Shaping a minibinder against a DUF427 protein

Exposed tryptophans and a phenylalanine lie among charged side chains and open backbone groups at this site on a DUF427 domain-containing protein from the Terrabacteria group. A binder faces the problem of covering greasy surface without stranding the polar groups around it. All changes in binding described here, like the structures, were predicted rather than measured.

Target sequence: MKRTPAPPYRGEGPHALWHVSEDRSIRHFAPHRAATAASDEPLVWAIDTRHLPLYWFPRDCPRCTFWASPRTTDEDVARFLDGQRDSRVHVTEDGWHERVAAARLYLYRMPPERFLEDSDVAGYWVSRETVDPLDVVEIDGLIGRHAAAGIVLHGVPNLWPLWEDVIASTLEFSGIRLRNALPLPAGAS

Starting 65-residue minibinder: MSDEEIEKMSDEEVKENMKYTKSNIVMLENMLKEDEHLSKEQKERIIKRIKELIDLYERLKARLQ

Structure prediction before any mutation:
């Protein structure tokens, strides 16, 4: 039984669920309809610890994230992961570097018994009821946090060429807030 | 991914691959609905990729039955 490992979780336990926000004052998480969700059903969303680093970014920061799975070819490992099959890579646009470096986030620890892994998107858990967080943790230093977790974080001038290559590859991937990425320049082809 | 590679996977590996494959399909479908800046050519490439991922998903699902 072999799985591509997520970056190491540090200290929160293997079953912890999280909601990430820039708002330090949230006391209750009420169900809401997410603009990007396939379903209109109002839900409270949480992510597991394995996928939490996808949200180590300012809220609006576009990012392309990818890693190997058992189906990922050696050619794609060489091309996208610098030959390191257990690597995880997060890429944003160069224009976001300072905002990522300066970001302060609040990680709300969510009660896992209130959630179901009943989402079409891997790593996301849902509740149909209002949920009160168990705790809140403030984090910053996101560039260093990526490095400490063994996640390669870097920038590119424009995410779309990389994103197109990644989605055509044999990697696992997640793109978040890509509507906020700079559009491809007209006539640059 | 070849059918031969799928046959060599454990049941748990197949289920994990199905989970991530489905997640990627949904993510790309949502992108097509929302992103105002995609060119016609970008949309066509994303649609082609979605079709390939759906094929993979169905082959993984069939392996478990």
């Amino acid at each position: 039984m072999k799985r591509t490992p997520a970056p190491p979780y540090r200290g929160e336990g293997p079953h912890a669920l999280w909601h990430v926000s820039e708002d330090r004052s949230i006391r209750h998480f009420a169900p809401h309809r997410a603009a990007t969700a396939a379903s209109d059903e109002p839900l409270v969303w949480a992510i597991d610890t394995r996928h939490l680093p996808l949200y180590w970014f300012p809220r609006d920061c576009p990012r392309c994230t990818f890693w190997a799975s058992p189906r990922t070819t050696d050619e794609d490992v060489a091309r996208f992961l610098d030959g390191q099959r257990d690597s995880r890579v997060h890429v944003t646009e160069d224009g976001w570097h300072e905002r990522v470096a300066a970001a302060r986030l609040y990680l709300y620890r969510m009660p896992p018994e209130r959630f179901l892994e009943d989402s079409d998107v891997a790593g996301y858990w849902v509740s149909r009821e209002t949920v009160d967080p168990l705790d809140v943790v403030e984090i910053d230093g996101l560039i260093g946090r990526h490095a400490a977790a063994g996640i390669v974080l870097h920038g590119v001038p424009n995410l779309w060429p990389l994103w197109e290559d990644v989605i055509a590859s044999t990697l696992e991937f997640s793109g978040i807030r890509l509507r906020n990425a700079l559009p491809l320049p007209a006539g640059a082809s | 991914m070849s059918d031969e590679e799928i046959e060599k996977m454990s049941d748990e590996e197949v289920k994990e691959n199905m989970k991530y494959t489905k997640s990627n399909i949904v993510m790309l479908e949502n992108m097509l609905k929302e992103d105002e800046h995609l060119s016609k050519e970008q949309k066509e490439r994303i649609i082609k990729r979605i079709k390939e991922l759906i094929d993979l998903y169905e082959r993984l699902k069939a392996r478990l039955q």

Each variant was made from the best design so far, called the parent. Mutations always refer to the binder.

The first variant was Glu12Asp + Gln42Val. Glu12 had rested on target Met1, and Gln42, in the third helix, had hydrogen-bonded to target Glu164. The modelled interaction got weaker. Asp12 found no steady partner, Val42 merely lay against Glu164, and binder Asn24 lost its hydrogen bond to the backbone of target Phe173. The lost polar contacts may have contributed.

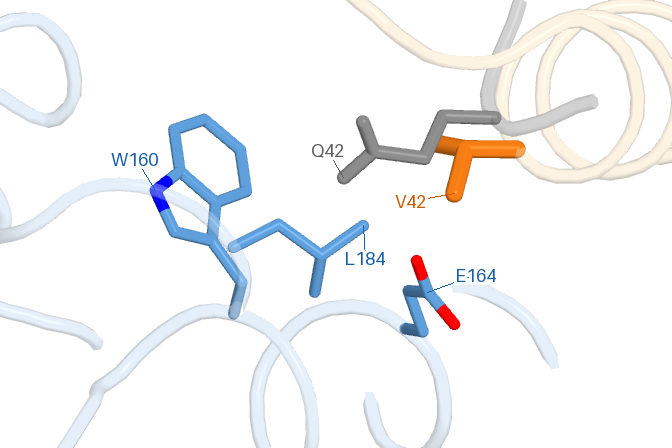
Gln42Val near target Trp160, Glu164 and Leu184, with the old side chain gray, the new one orange and target residues blue. Throughout, dashed lines are the polar contacts of just the one model drawn; the discussion ignores those that don't recur across predictions.

Lys19Glu + Gln42Asn altered the same glutamine along with a second-helix lysine that formed a salt bridge with target Glu117. The pair was predicted to diminish binding. The binder shifted, leaving Glu19 grazing target Met1 and Asn42 against target Trp160. Both original polar links were gone, which plausibly let the pose slide.

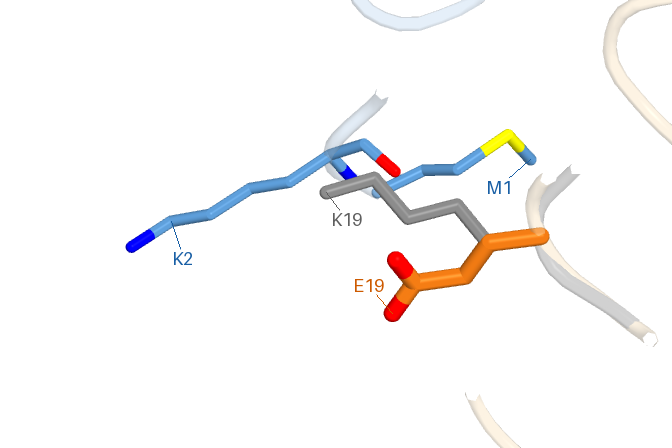
Lys19Glu near target Met1 and Lys2, with the old binder laid onto the new pose.

In Val26Lys + Leu56Phe, the valine had touched target Asp120 and the leucine had just brushed target Arg71. Predicted binding was essentially unchanged. Lys26 lay along target Asp120 and Val121 without forming a salt bridge, and Phe56 settled on Arg71, so the extra contact apparently added little.

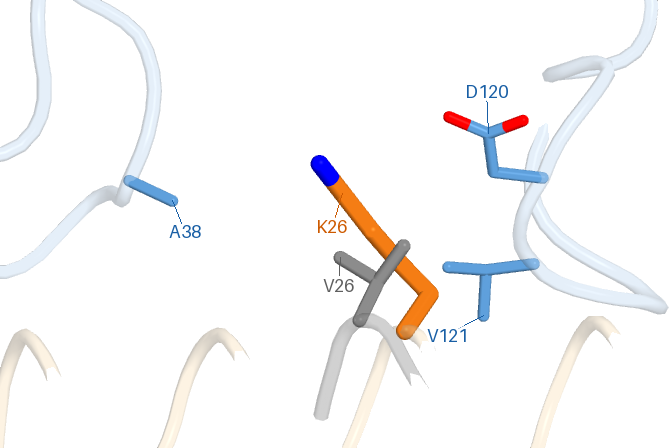
Val26Lys with target Ala38, Asp120 and Val121.

Glu16Gln + Gln42Val changed a glutamate with no steady target contact and, again, the partner of target Glu164. The modelled interface deteriorated. Gln16 skimmed target Pro70, Val42 met target Trp160 and Leu184, and binder Lys22 lost its salt bridge to target Asp120. Valine had now featured in two setbacks, though never alone.

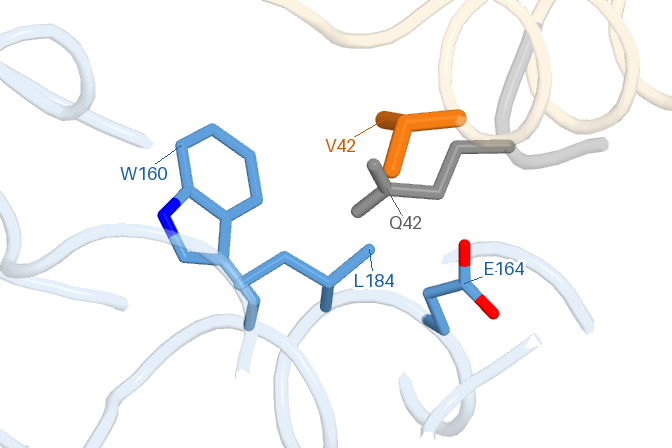
Gln42Val with target Trp160, Glu164 and Leu184.

Ser10Trp + Asn24Phe replaced a loop serine with no steady partner and the asparagine bonded to the backbone of target Phe173. The modelled interaction became far weaker. The binder could not be placed reliably, so no new contacts could be read. A ring at position 24 cannot make that hydrogen bond and may have been too bulky.

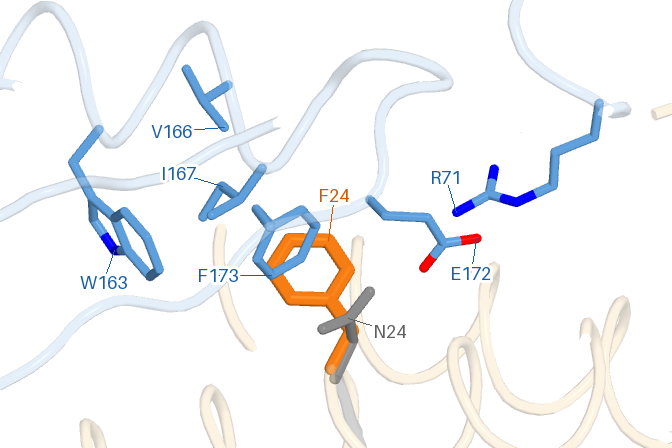
Asn24Phe laid onto the parent's pose, near target Trp163, Ile167, Glu172 and Phe173.

Lys19Glu + Asn24Met revisited the partners of target Glu117 and Phe173. Predicted binding fell. Glu19 now sat close to the like-charged Glu117, while Met24 touched target Glu172 and Phe173 without the backbone bond. Repulsion, the missing amide or both could account for the decline.

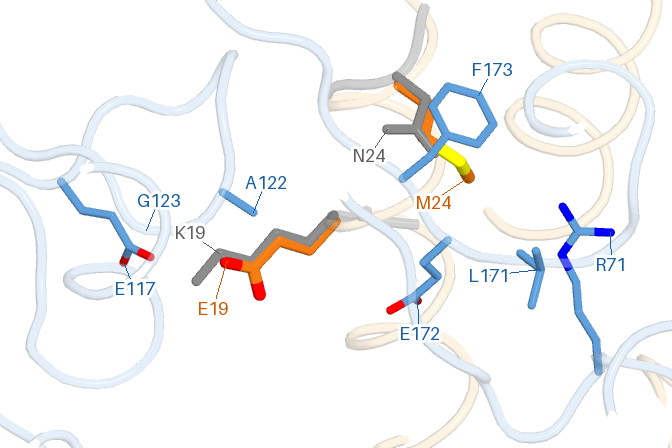
Lys19Glu + Asn24Met with target Glu117, Ala122, Glu172 and Phe173.

Glu16Arg + Lys22Glu reversed two charges on the second helix, one without a steady partner and one paired with target Asp120. The modelled interface deteriorated sharply. Arg16 remained unengaged, Glu22 faced Asp120, and binder Asn24 lost its backbone bond. Turning a salt bridge into a repulsion seemed the likeliest cause.

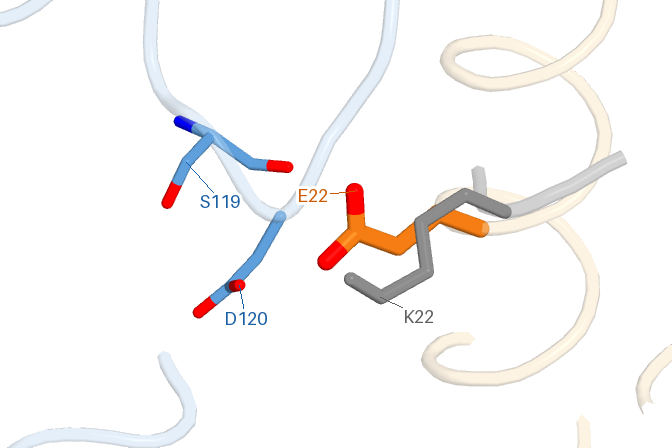
Lys22Glu beside target Ser119 and Asp120.

In Met27Phe + Asn30Gly, the methionine had spanned target Trp163, Phe173, Ser174 and Gly175, and the asparagine had bonded to the backbone of target Thr36. These mutations were predicted to diminish binding. Phe27 reached target Leu178 but left Phe173 and Ser174, Gly30 held no contact, and binder Asn24 again lost its bond. The ring may have crowded the interface, or glycine may have loosened the helix.

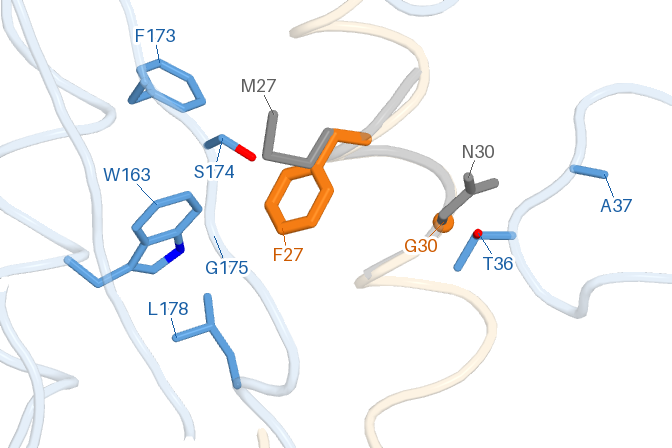
Met27Phe + Asn30Gly with target Thr36, Trp163, Phe173, Gly175 and Leu178.

Asn17Gln + Asp35Phe changed a helix residue that scarcely reached target Ser69, Arg71 and Glu172, and a loop aspartate lying on target Trp160 and Arg179. The modelled interaction got stronger, and this variant became the parent. Gln17 hydrogen-bonded to Ser69 and Glu172, while Phe35 kept the aspartate's neighbours and added target Leu178. Longer reach at one position and a better hydrophobic match at the other could both have helped.

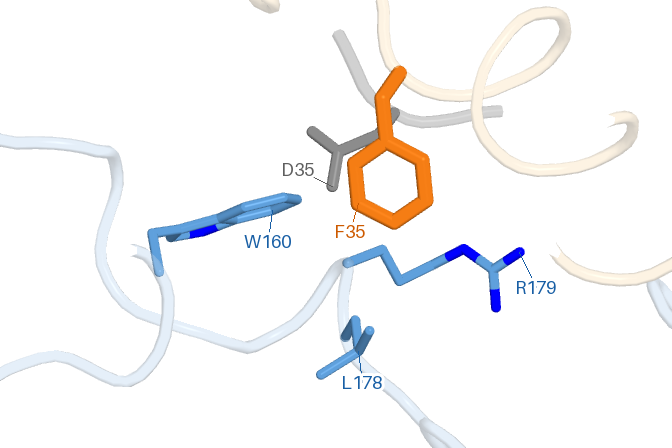
Asp35Phe with target Trp160, Leu178 and Arg179.

Tyr20Ala + Met31Phe came next. The tyrosine had hydrogen-bonded to target His51 and touched Trp67, Ala122 and Glu172, while the methionine had lain on target Trp160 and Trp163. The modelled interface improved, and both mutations were kept. Ala20 touched only Glu172, Phe31 added target Leu178 to the tryptophans, and binder Glu13, Glu16 and Gln17 closed onto target Pro70. Perhaps the smaller residue let the helix settle while the new ring filled out the hydrophobic patch.

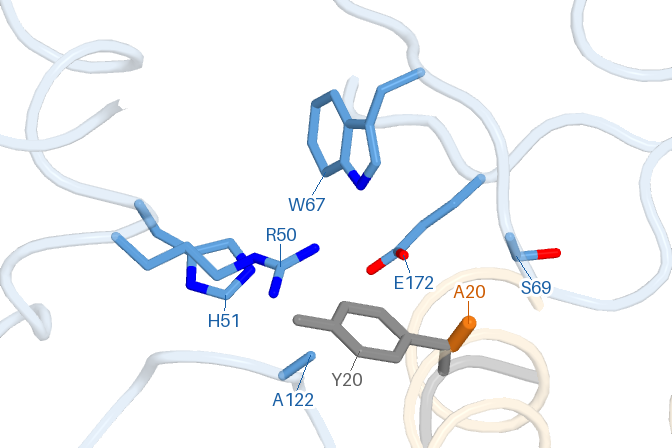
Tyr20Ala with target His51, Trp67, Ala122 and Glu172.

Glu13Phe + Gln42Ser altered one of those contacts with target Pro70, together with the hydrogen bond donor to target Glu164. Predicted binding dropped steeply. Phe13 still touched Pro70 and Ser42 still bonded to Glu164, so the local contacts did not explain it. The cost may have been indirect, since binder Gln17 lost its bonds to target Ser69 and the Arg71 backbone.

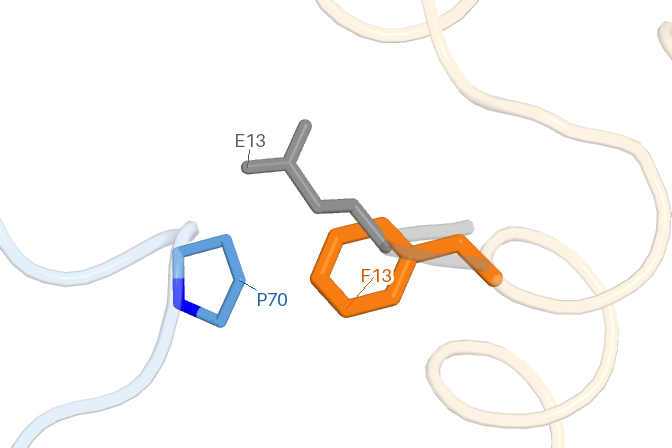
Glu13Phe beside target Pro70.

In Met27Thr + Glu36Pro, the methionine by now touched only target Ser174, and the loop glutamate had no steady partner. The pair was predicted to boost binding and was carried forward. Thr27 nestled against target Trp163 and Phe173, while Pro36 stayed off the target. A compact side chain may have fitted better, or proline may have stiffened the loop. Binder Gln42 lost its bond to target Glu164, suggesting that this link was dispensable here.

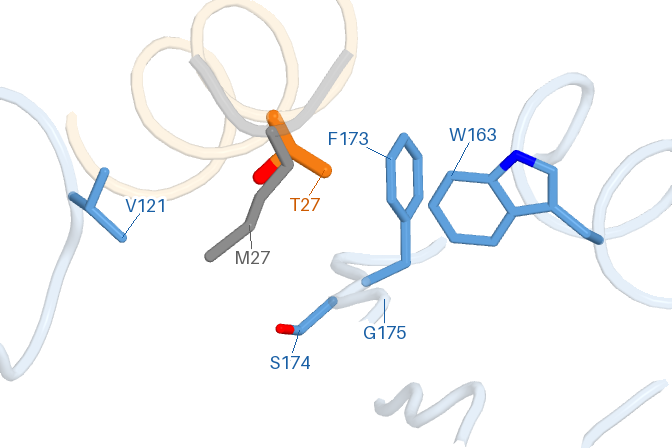
Met27Thr with target Trp163, Phe173 and Ser174.

Met9Glu + Phe35Tyr changed two loop residues, one grazing target Pro70 and the other covering target Trp160, Leu178 and Arg179. The modelled interaction weakened. Glu9 gained a salt bridge to target Arg71, but Tyr35 lost Leu178 and binder Lys22 lost its bridge to target Asp120. The added hydroxyl may have suited the greasy patch poorly.

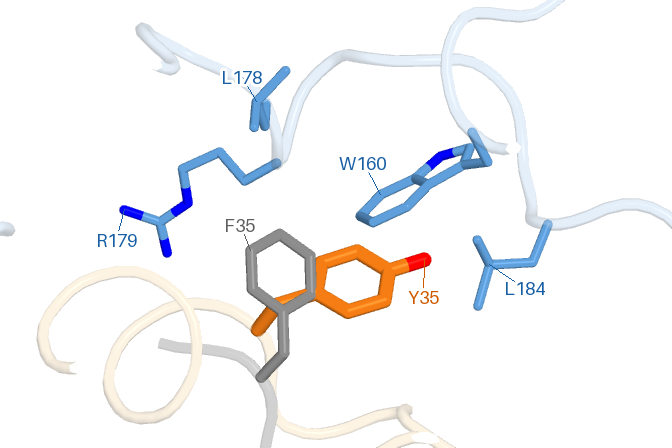
Phe35Tyr with target Trp160, Leu178, Arg179 and Leu184.

Phe31Leu + Glu34Gln replaced the ring on target Trp160, Trp163 and Leu178 and a glutamate now paired with target Arg179. Predicted binding held about level, and the parent stayed. Leu31 kept the same partners, while Gln34 lay against Leu178 and Arg179 as binder Phe35 withdrew from them. New polar contacts elsewhere may have offset the lost salt bridge.

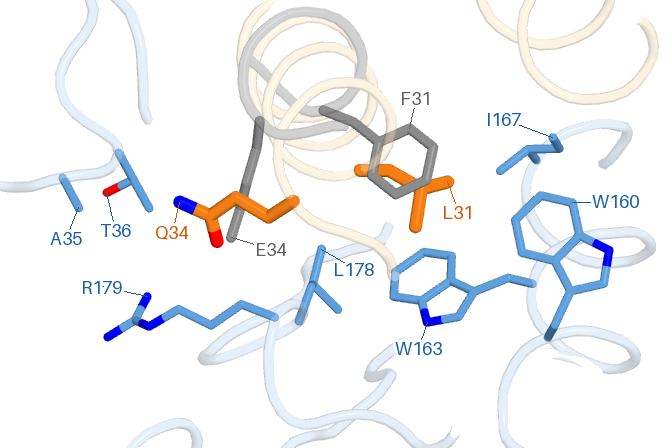
Phe31Leu + Glu34Gln with target Trp160, Trp163, Leu178 and Arg179.

Gln17Leu + Phe35Leu exchanged the amide bonded to target Ser69 and the Arg71 backbone, and the ring on target Trp160, Leu178 and Arg179. The modelled interface deteriorated. Leu17 touched target Pro70 and Arg71 without hydrogen bonds, and Leu35 reached only Arg179. Either loss could have been responsible.

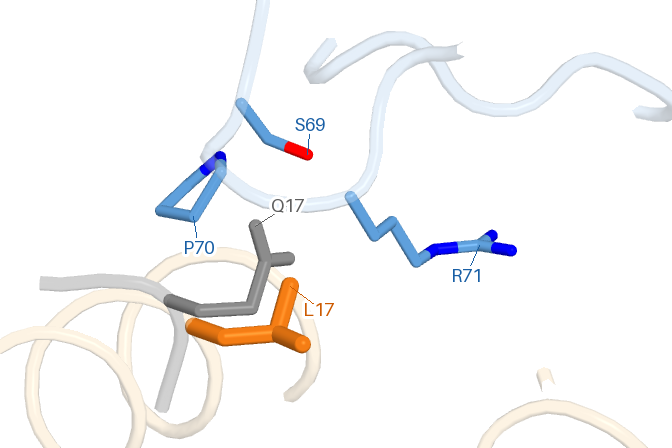
Gln17Leu with target Ser69, Pro70 and Arg71.

The best design carried Asn17Gln + Tyr20Ala + Met27Thr + Met31Phe + Asp35Phe + Glu36Pro. Its interface was modelled with confidence, and its predicted binding was far better than that of the starting design.

Final sequence: MSDEEIEKMSDEEVKEQMKATKSNIVTLENFLKEFPHLSKEQKERIIKRIKELIDLYERLKARLQ

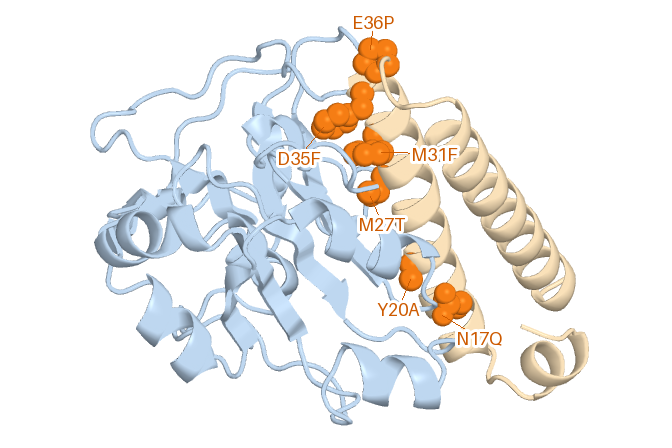
The final complex, with the target pale blue, the binder pale orange and side chains that differ from the start as orange spheres.

Because the mutations came in pairs, individual preferences remain inferences. The predictions favored hydrophobic cover for target Trp160, Trp163 and Leu178, with phenylalanine at binder position 35 and phenylalanine, or possibly leucine, at 31. Along the second helix they favored small residues at 20 and 27, glutamine at 17 to reach target Ser69 and the Arg71 backbone, and asparagine at 24 to bond with the backbone of target Leu171 and Phe173. Binder Lys22, Glu34 and Arg45 supplied opposite charges for target Asp120, Arg179 and Glu164, and binder Leu28 covered target Ile167 and Phe173, although positions 28 and 45 were never varied. The predictions disfavored variants with an acid at binder position 19 or 22, a large hydrophobic residue at 24, phenylalanine at 13 or 27, leucine at 17, tyrosine or leucine at 35, or a shorter replacement for Gln42.